The target is the putative N-acetyltransferase YjaB from Halomonadaceae.

Target sequence: MIRPAAKEDMPHLVDIWLRASQLAHDFIPAEFWQRRAHDMATRYLPGAETHVLELGGSIIGFAALNGDHLEALFIDPDFQRFGHGTHLMAHAMTCRERITLCVYSRNVRAVSFYRRLGFQSVEDRLEPLSGESETLMAWCRQPNVE

Starting minibinder: GDDDDDDDDEEEAFTHMFMRFMMRMFMMRLREKARRSRRRSRRERREEERRAMRLFHRMYMPDPDSNPEEAARQFMRLMRSLLR

The two are predicted to dock like this:
């Protein structure tokens, strides 16, 4: 169901990313995202540890980590709202002692969601270009099963 | 019920992570392109980067004064110019 990404998966991962981007930001022309697809495929995803979620032989989502930091998580728009993102996160948690992520502090719903998954706020800081407050959050494996 | 609210919160959380990731990707690419080209002054470049970031935040986190569609058009024009 969930496995490490293979080199051959890259076109599918980029396609999921493109379609998710267009859905979330429909006021931005698709051409803009398509022009970034090369960078996504050649610069950002190859350096990440990527886990893919498959259903029926099809990739429907992926999570990208850089060390312990969760950089990105994408679900195929046709499969959103079924808990697959949480499934990918839970899998990443089985593979790590600790996961970190950043979220803008004003996004109270996202902060609350991550807290329900066991993340805790570690540090507040200003994002230097925007001036927006962001929170570094961390999840650490509990020593109940060591 | 609460499960539906959790799914909406899941979508919000991952959409936010996605937006932040995209901005970081754009800014990294912009800086890499600047290093490789004979560019305008560093000051002018930094001002363009700040303008791009402000426009992106207008689209992403609109306030009552903003026109997010106009901000998106201006952002797209600016990014096309800076990333060519």
């Amino acid at each position: 169901m969930i496995r490490p990404a293979a080199k051959e998966d890259m076109p599918h991962l980029v396609d999921i990313w493109l379609r998710a981007s267009q859905l979330a930001h429909d006021f931005i022309p698709a051409e803009f995202w398509q022009r970034r697809a090369h960078d996504m495929a050649t610069r950002y995803l190859p350096g990440a540890e990527t886990h893919v979620l498959e259903l029926g032989g099809s990739i429907i989502g992926f999570a990208a980590l850089n060390g312990d930091h969760l950089e990105a998580l994408f679900i195929d728009p046709d499969f959103q709202r079924f808990g697959h993102g949480t499934h990918l996160m839970a899998h990443a948690m089985t593979c790590r002692e600790r996961i970190t992520l950043c979220v803008y502090s004003r996004n109270v719903r996202a902060v609350s969601f991550y807290r329900r998954l066991g993340f805790q706020s570690v540090e507040d800081r200003l994002e230097p270009l925007s001036g927006e407050s962001e929170t570094l959050m961390a999840w650490c494996r509990q020593p109940n099963v060591e | 019920g609460d499960d539906d609210d959790d799914d909406d919160d899941e979508e919000e959380a991952f959409t936010h992570m996605f937006m932040r990731f995209m901005m970081r990707m754009f800014m990294m690419r912009l800086r890499e392109k600047a290093r490789r080209s004979r560019r305008r002054s560093r000051r002018e470049r930094r001002e363009e980067e700040r303008r791009a970031m402000r426009l992106f935040h207008r689209m992403y986190m609109p306030d009552p004064d903003s026109n997010p569609e106009e901000a998106a058009r201006q952002f797209m024009r600016l990014m096309r110019s800076l990333l060519r």

All structures and changes in binding described here come from computation, not from measurement.

We begin with two substitutions in the binder's first helix, E to L at position 11 and M to S at position 19. E11 only grazes the target's Q80 and R81, and M19 has no lasting contact. Predicted binding is reduced, so the starting design remains the parent, the sequence we build on. The model cannot place this candidate reliably, and such sparse original contacts do not explain why.

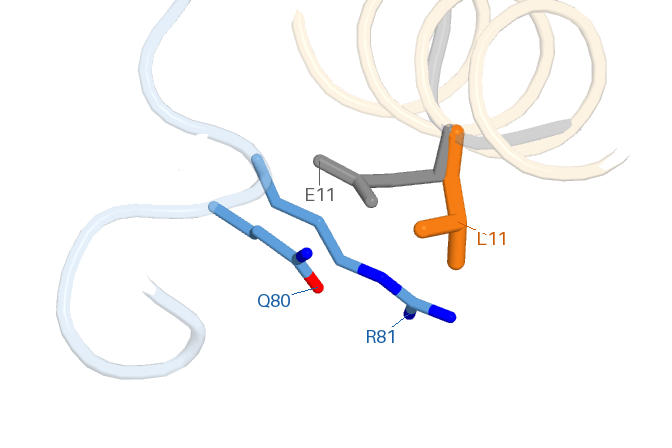
E to L at binder position 11 near target Q80 and R81, with the old side chain gray, the new one orange and target residues blue. Dashes in these pictures mark polar contacts in a single prediction; the text goes by what most predictions agree on, which may be fewer bonds.

Next come F to Y at position 21 and M to R at position 53. F21 lies against the target's M40, Y44, E71 and A72, while M53, in the second helix, rests on its L129 and S130. Predicted affinity decreases sharply, and no dependable complex emerges. Both substitutions put polar groups where nonpolar side chains sat, so either could be costly to bury.

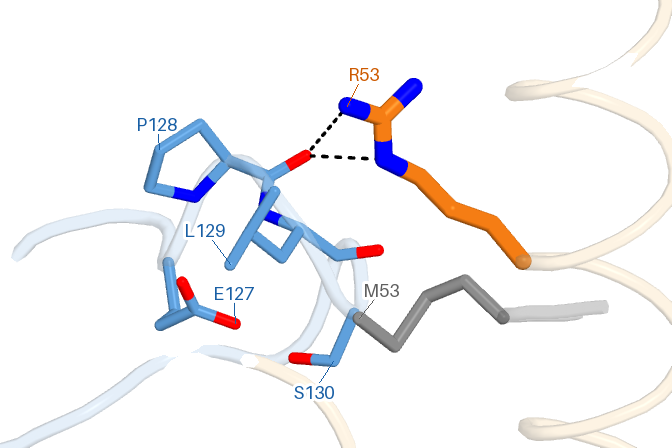
M to R at position 53, beside target residues E127 through S130.

Now take M to S at position 25 with M to D at position 53. M25 leans on the target's R36 and Y44, and its backbone hydrogen-bonds to Y44. M53 covers the L129 loop. The result is a large reduction in predicted binding, with the binder's placement uncertain. Shorter, polar side chains probably leave these surfaces uncovered.

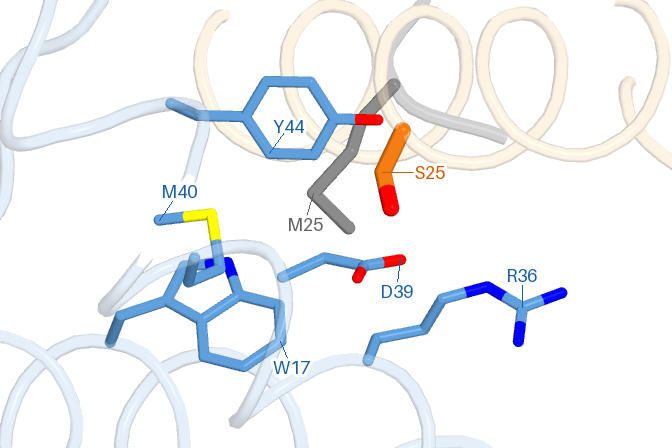
M to S at position 25, with target R36, M40 and Y44.

This candidate combines E to D at position 10 with L to F at position 83. E10 touches the target's G83 and F113 and hydrogen-bonds to the side chain and backbone of T86. The binder's L83, in the third helix, just brushes target R36. Predicted affinity decreases greatly, leaving no trustworthy structure. Aspartate keeps the charge but is one carbon shorter, and may fall short of T86.

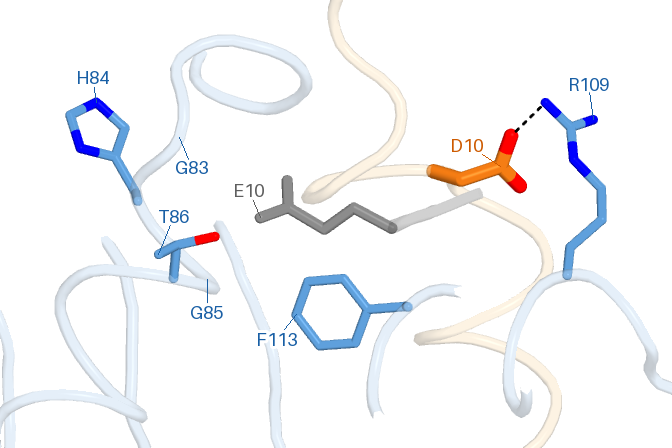
E to D at position 10, with target G83, T86 and F113.

We pair E to D at position 10, the residue that reaches target T86, with F to I at position 75, whose ring meets target F32. Predicted binding is reduced, and the binding mode is unresolved. The shorter acid is a suspect again, although losing an aromatic contact could also matter.

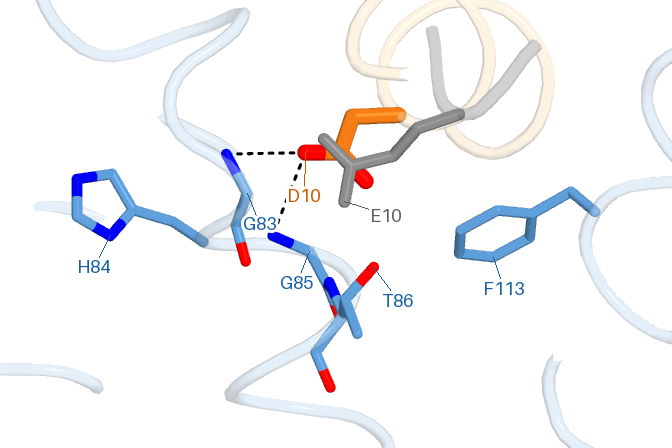
E to D at position 10, beside target G83 through T86 and F113.

Consider D to N at position 9 and E to L at position 32. D9 forms salt bridges with the target's R109 and R116 and touches F113, while E32 pairs with its R43. Here predicted affinity decreases, and the model settles on no clear arrangement. Each substitution removes a negative charge facing arginine, a plausible cost in either place.

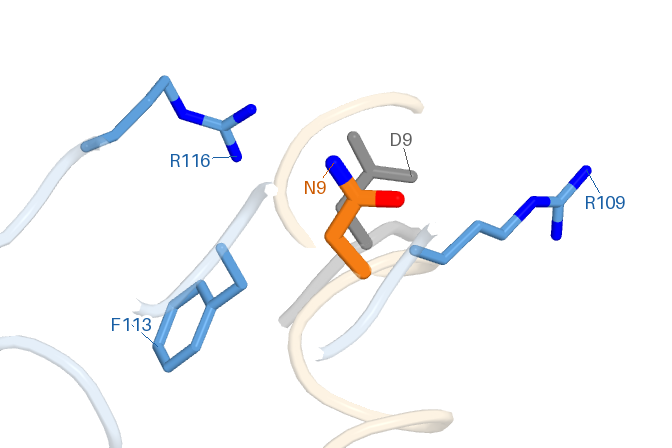
D to N at position 9, with target R109, F113 and R116.

Then we have M to L at position 25, which contacts target R36 and Y44, and M to Q at position 59, which contacts target F27 and I28. Predicted binding is strongly reduced, with no reliable geometry to inspect. Branched leucine may fit less well than flexible methionine, or glutamine may be too polar for its neighbors.

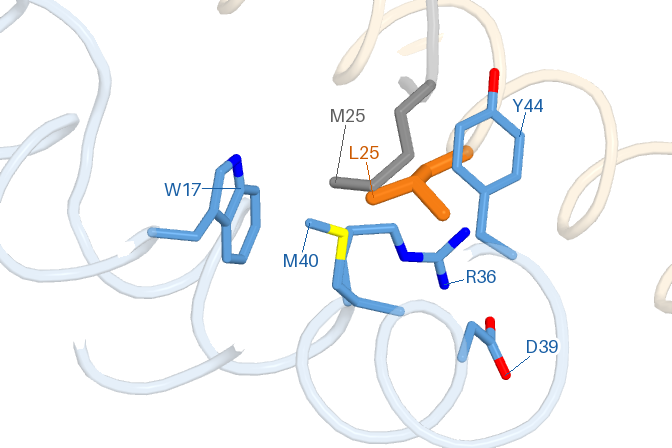
M to L at position 25, with target R36, M40 and Y44.

Our next candidate has E to H at position 12 and H to V at position 57. E12 hydrogen-bonds to the target's N107 and touches R109, and H57 sits against its Y104 and E132. Predicted affinity increases, and this becomes the parent. H12 keeps the old contacts and adds A110, while V57 keeps the same partners as before. Elsewhere, the binder's E10 gains a hydrogen bond to the backbone of target G85, but its H16 lets go of V103 and Y104. The helix may be seated better, though we cannot credit either substitution alone.

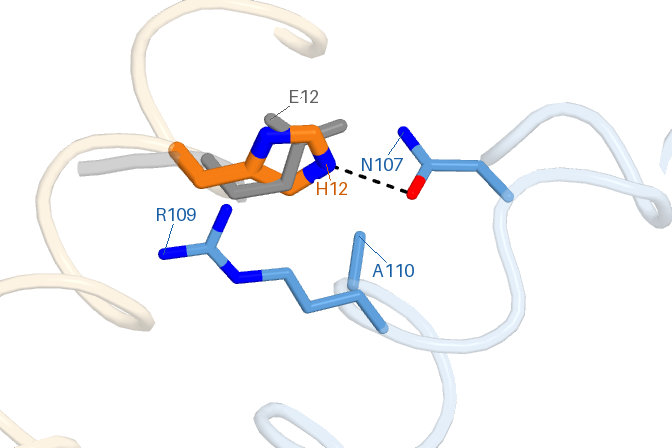
E to H at position 12, with target N107, R109 and A110.

On that parent we try F to M at position 14 and M to H at position 25. F14 nestles among the target's L73, G85, M89, F113 and Y114. M25 now touches M40 and Y44, with its backbone bonded to Y44. Predicted binding is reduced. M14 keeps L73 but shifts toward F74, I75 and Q80. H25 retains only its packing against Y44, and the binder's H12 loses target N107. Poorer packing at position 25 is one possible cause.

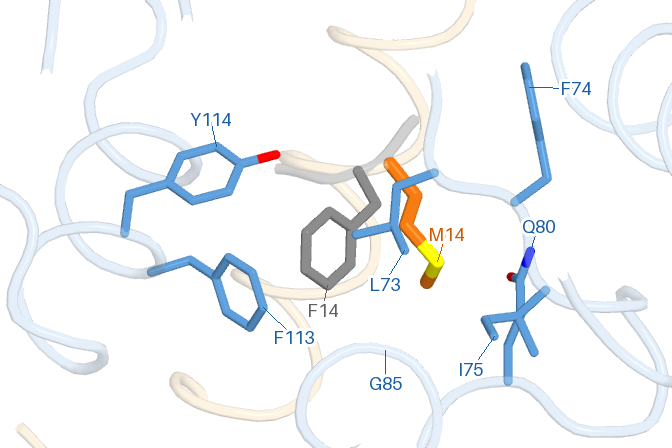
F to M at position 14, with target L73, I75, Q80 and F113.

Now come M to G at position 22 and M to E at position 25. M22 rests on the target's W17 and W33, and M25 on its M40 and Y44. Predicted affinity decreases steeply, and the complex cannot be modelled with confidence. Glycine removes the side chain and tends to loosen helices, while glutamate brings charge to a largely nonpolar patch.

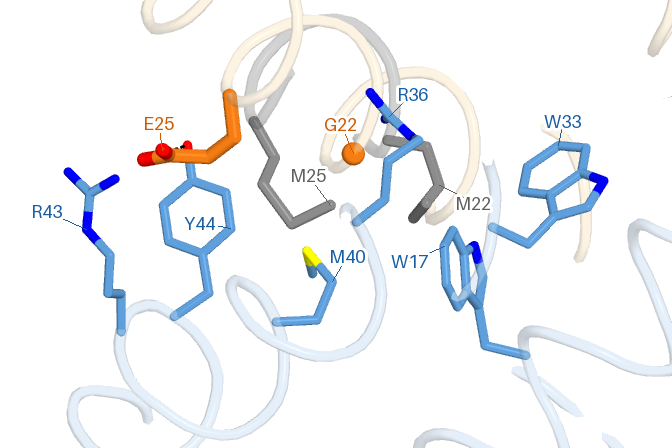
M to G at position 22 and M to E at position 25, with target W17, W33, M40 and Y44.

Here E to D at position 10 accompanies R to L at position 20. E10 hydrogen-bonds to the backbone of target G85 and T86. R20 touches the target's C102 and bridges to E134, though it also lies near the like-charged R125. Predicted binding is greatly reduced, and no credible placement results. Leucine cannot form that salt bridge. And D10 has now fared poorly with three different partners, which suggests, without isolating it, that glutamate's length matters.

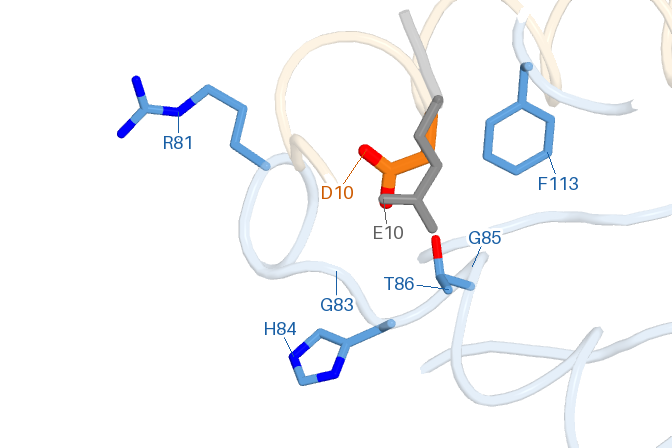
E to D at position 10, with target G83, G85 and T86.

We turn to E to Q at position 11, M to Q at position 17 and M to Q at position 23. In this parent, E11 forms a salt bridge with target R81, M17 lies among the target's L70, E71, A72, L101 and Y114, and M23 has no regular partner. Predicted binding is improved, and all three are carried forward. Q11 touches target L23, Q17 hydrogen-bonds to Y114, and Q23 hydrogen-bonds to Y104. Amides suit tyrosine hydroxyls, so these bonds may outweigh the lost packing and salt bridge, but the contributions are not separable.

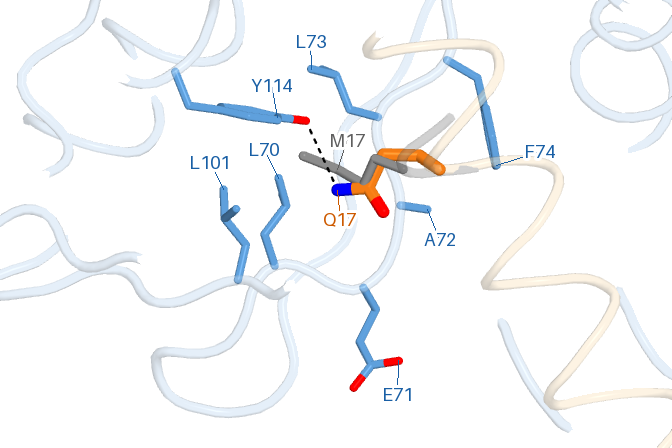
M to Q at position 17, with target L70, E71, A72 and Y114.

Take F to L at position 14 with R to E at position 29. F14 now contacts the target's L73, I75, Q80 and G85, while R29 sits close to target R36, positive against positive. Predicted affinity increases, giving us a new parent. L14 keeps all but G85, and E29 forms a salt bridge with R36. Turning repulsion into attraction is a likely benefit, although leucine may contribute too. Position 14 apparently needs no ring, which hints that H25 was the larger problem in the candidate carrying M14.

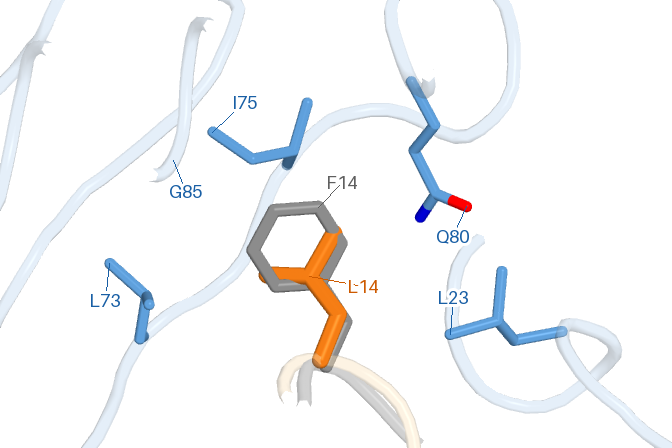
F to L at position 14, with target L73, I75, Q80 and G85.

Next are H to E at position 12, which now touches only target R109, and A to G at position 72, which rests on target F27. Predicted binding is essentially unchanged, so we keep the parent. E12 still meets R109, while G72 only skims F27 and I28. The binder's M59 picks up F27 as its P68 loses it. Unless the two effects cancel, histidine at position 12 is not essential here.

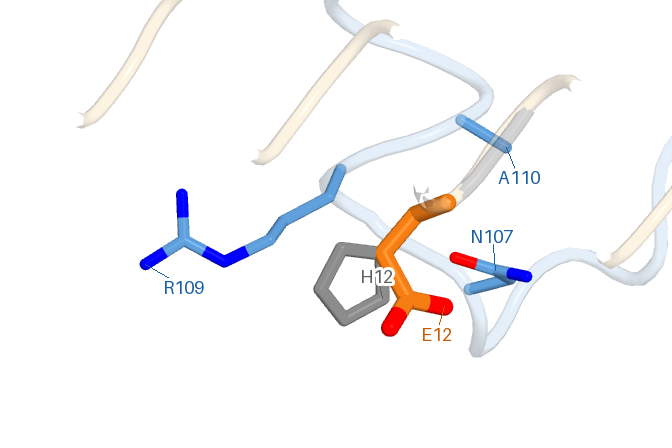
H to E at position 12, with target N107, R109 and A110.

Another candidate carries T to R at position 15 and R to K at position 50. T15 is marginally in contact with target A24, and R50 lies along target L129. Predicted affinity stays about level, and neither is adopted. R15 hydrogen-bonds to the backbone of A24, and K50 keeps L129. Either long side chain seems able to cover that leucine, and the new bond may merely replace one to water.

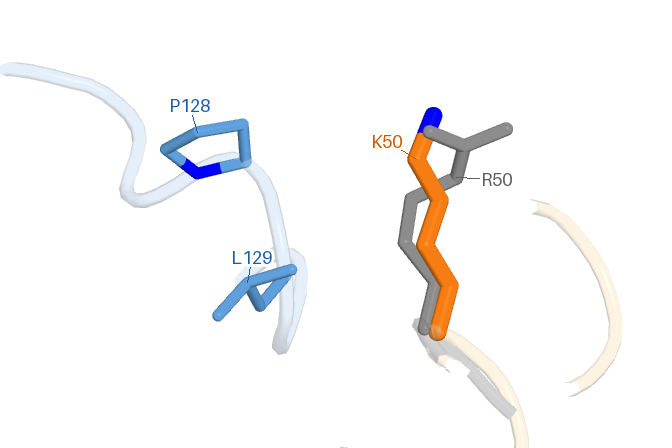
R to K at position 50, with target P128 and L129.

Now consider R to Y at position 20, V to E at position 57 and M to Q at position 59. R20 bridges to the target's E134 and, like V57, touches its Y104. M59 contacts target I28 and makes a backbone hydrogen bond to H25. We see a large decrease in predicted affinity, with no convincing complex. The lost salt bridge, a new charge beside Y104 and a polar group against I28 could each contribute.

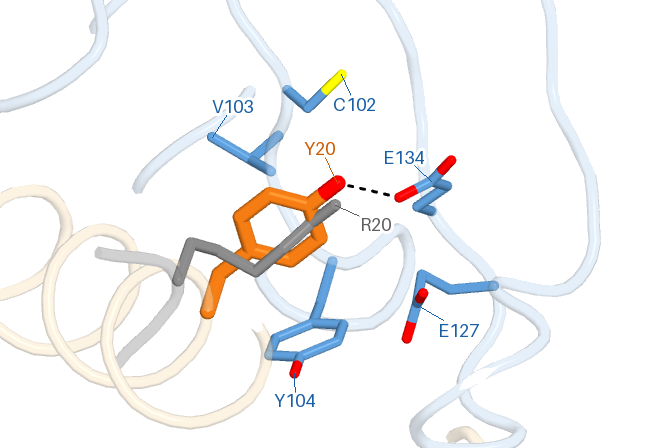
R to Y at position 20, with target Y104, E127 and E134.

The best design overall is therefore the parent carrying Q11, H12, L14, Q17, Q23, E29 and V57. Its modelled interface is confident, and its predicted binding is greatly improved over the start.

Final sequence: GDDDDDDDDEQHALTHQFMRFMQRMFMMELREKARRSRRRSRRERREEERRAMRLFVRMYMPDPDSNPEEAARQFMRLMRSLLR

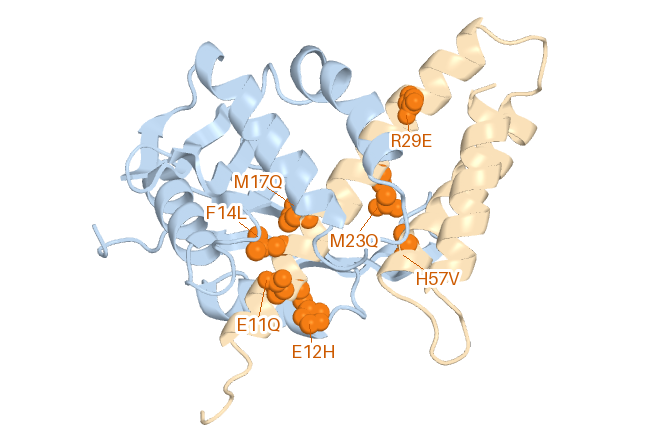
The final complex, with the target pale blue, the binder pale orange and side chains that differ from the start as orange spheres.

So what does YjaB want, bearing in mind that no substitution was tested alone? The predictions favor a long first helix with well-placed charges: binder D9 facing target R109 and R116, E10 reaching the backbone of G85 and T86, R20 facing E134, and E29 facing R36. They also favor glutamines at binder positions 17 and 23, bonding to target Y114 and Y104.

Between these polar contacts, the models favor nonpolar packing, with binder L14 on target L73 and I75, F21 on M40 and F74, M22 on W17 and W33, and M25 on Y44. From the other helices, binder M53 covers target L129, V57 meets Y104, M59 meets I28, and F75 meets F32. Binder positions 12, 15, 50 and 72 look more forgiving.

The predictions argue against shortening E10, removing the charge at position 9 or 20, replacing M25 even with leucine, and putting polar or much smaller side chains at positions 21, 22, 53 and 59.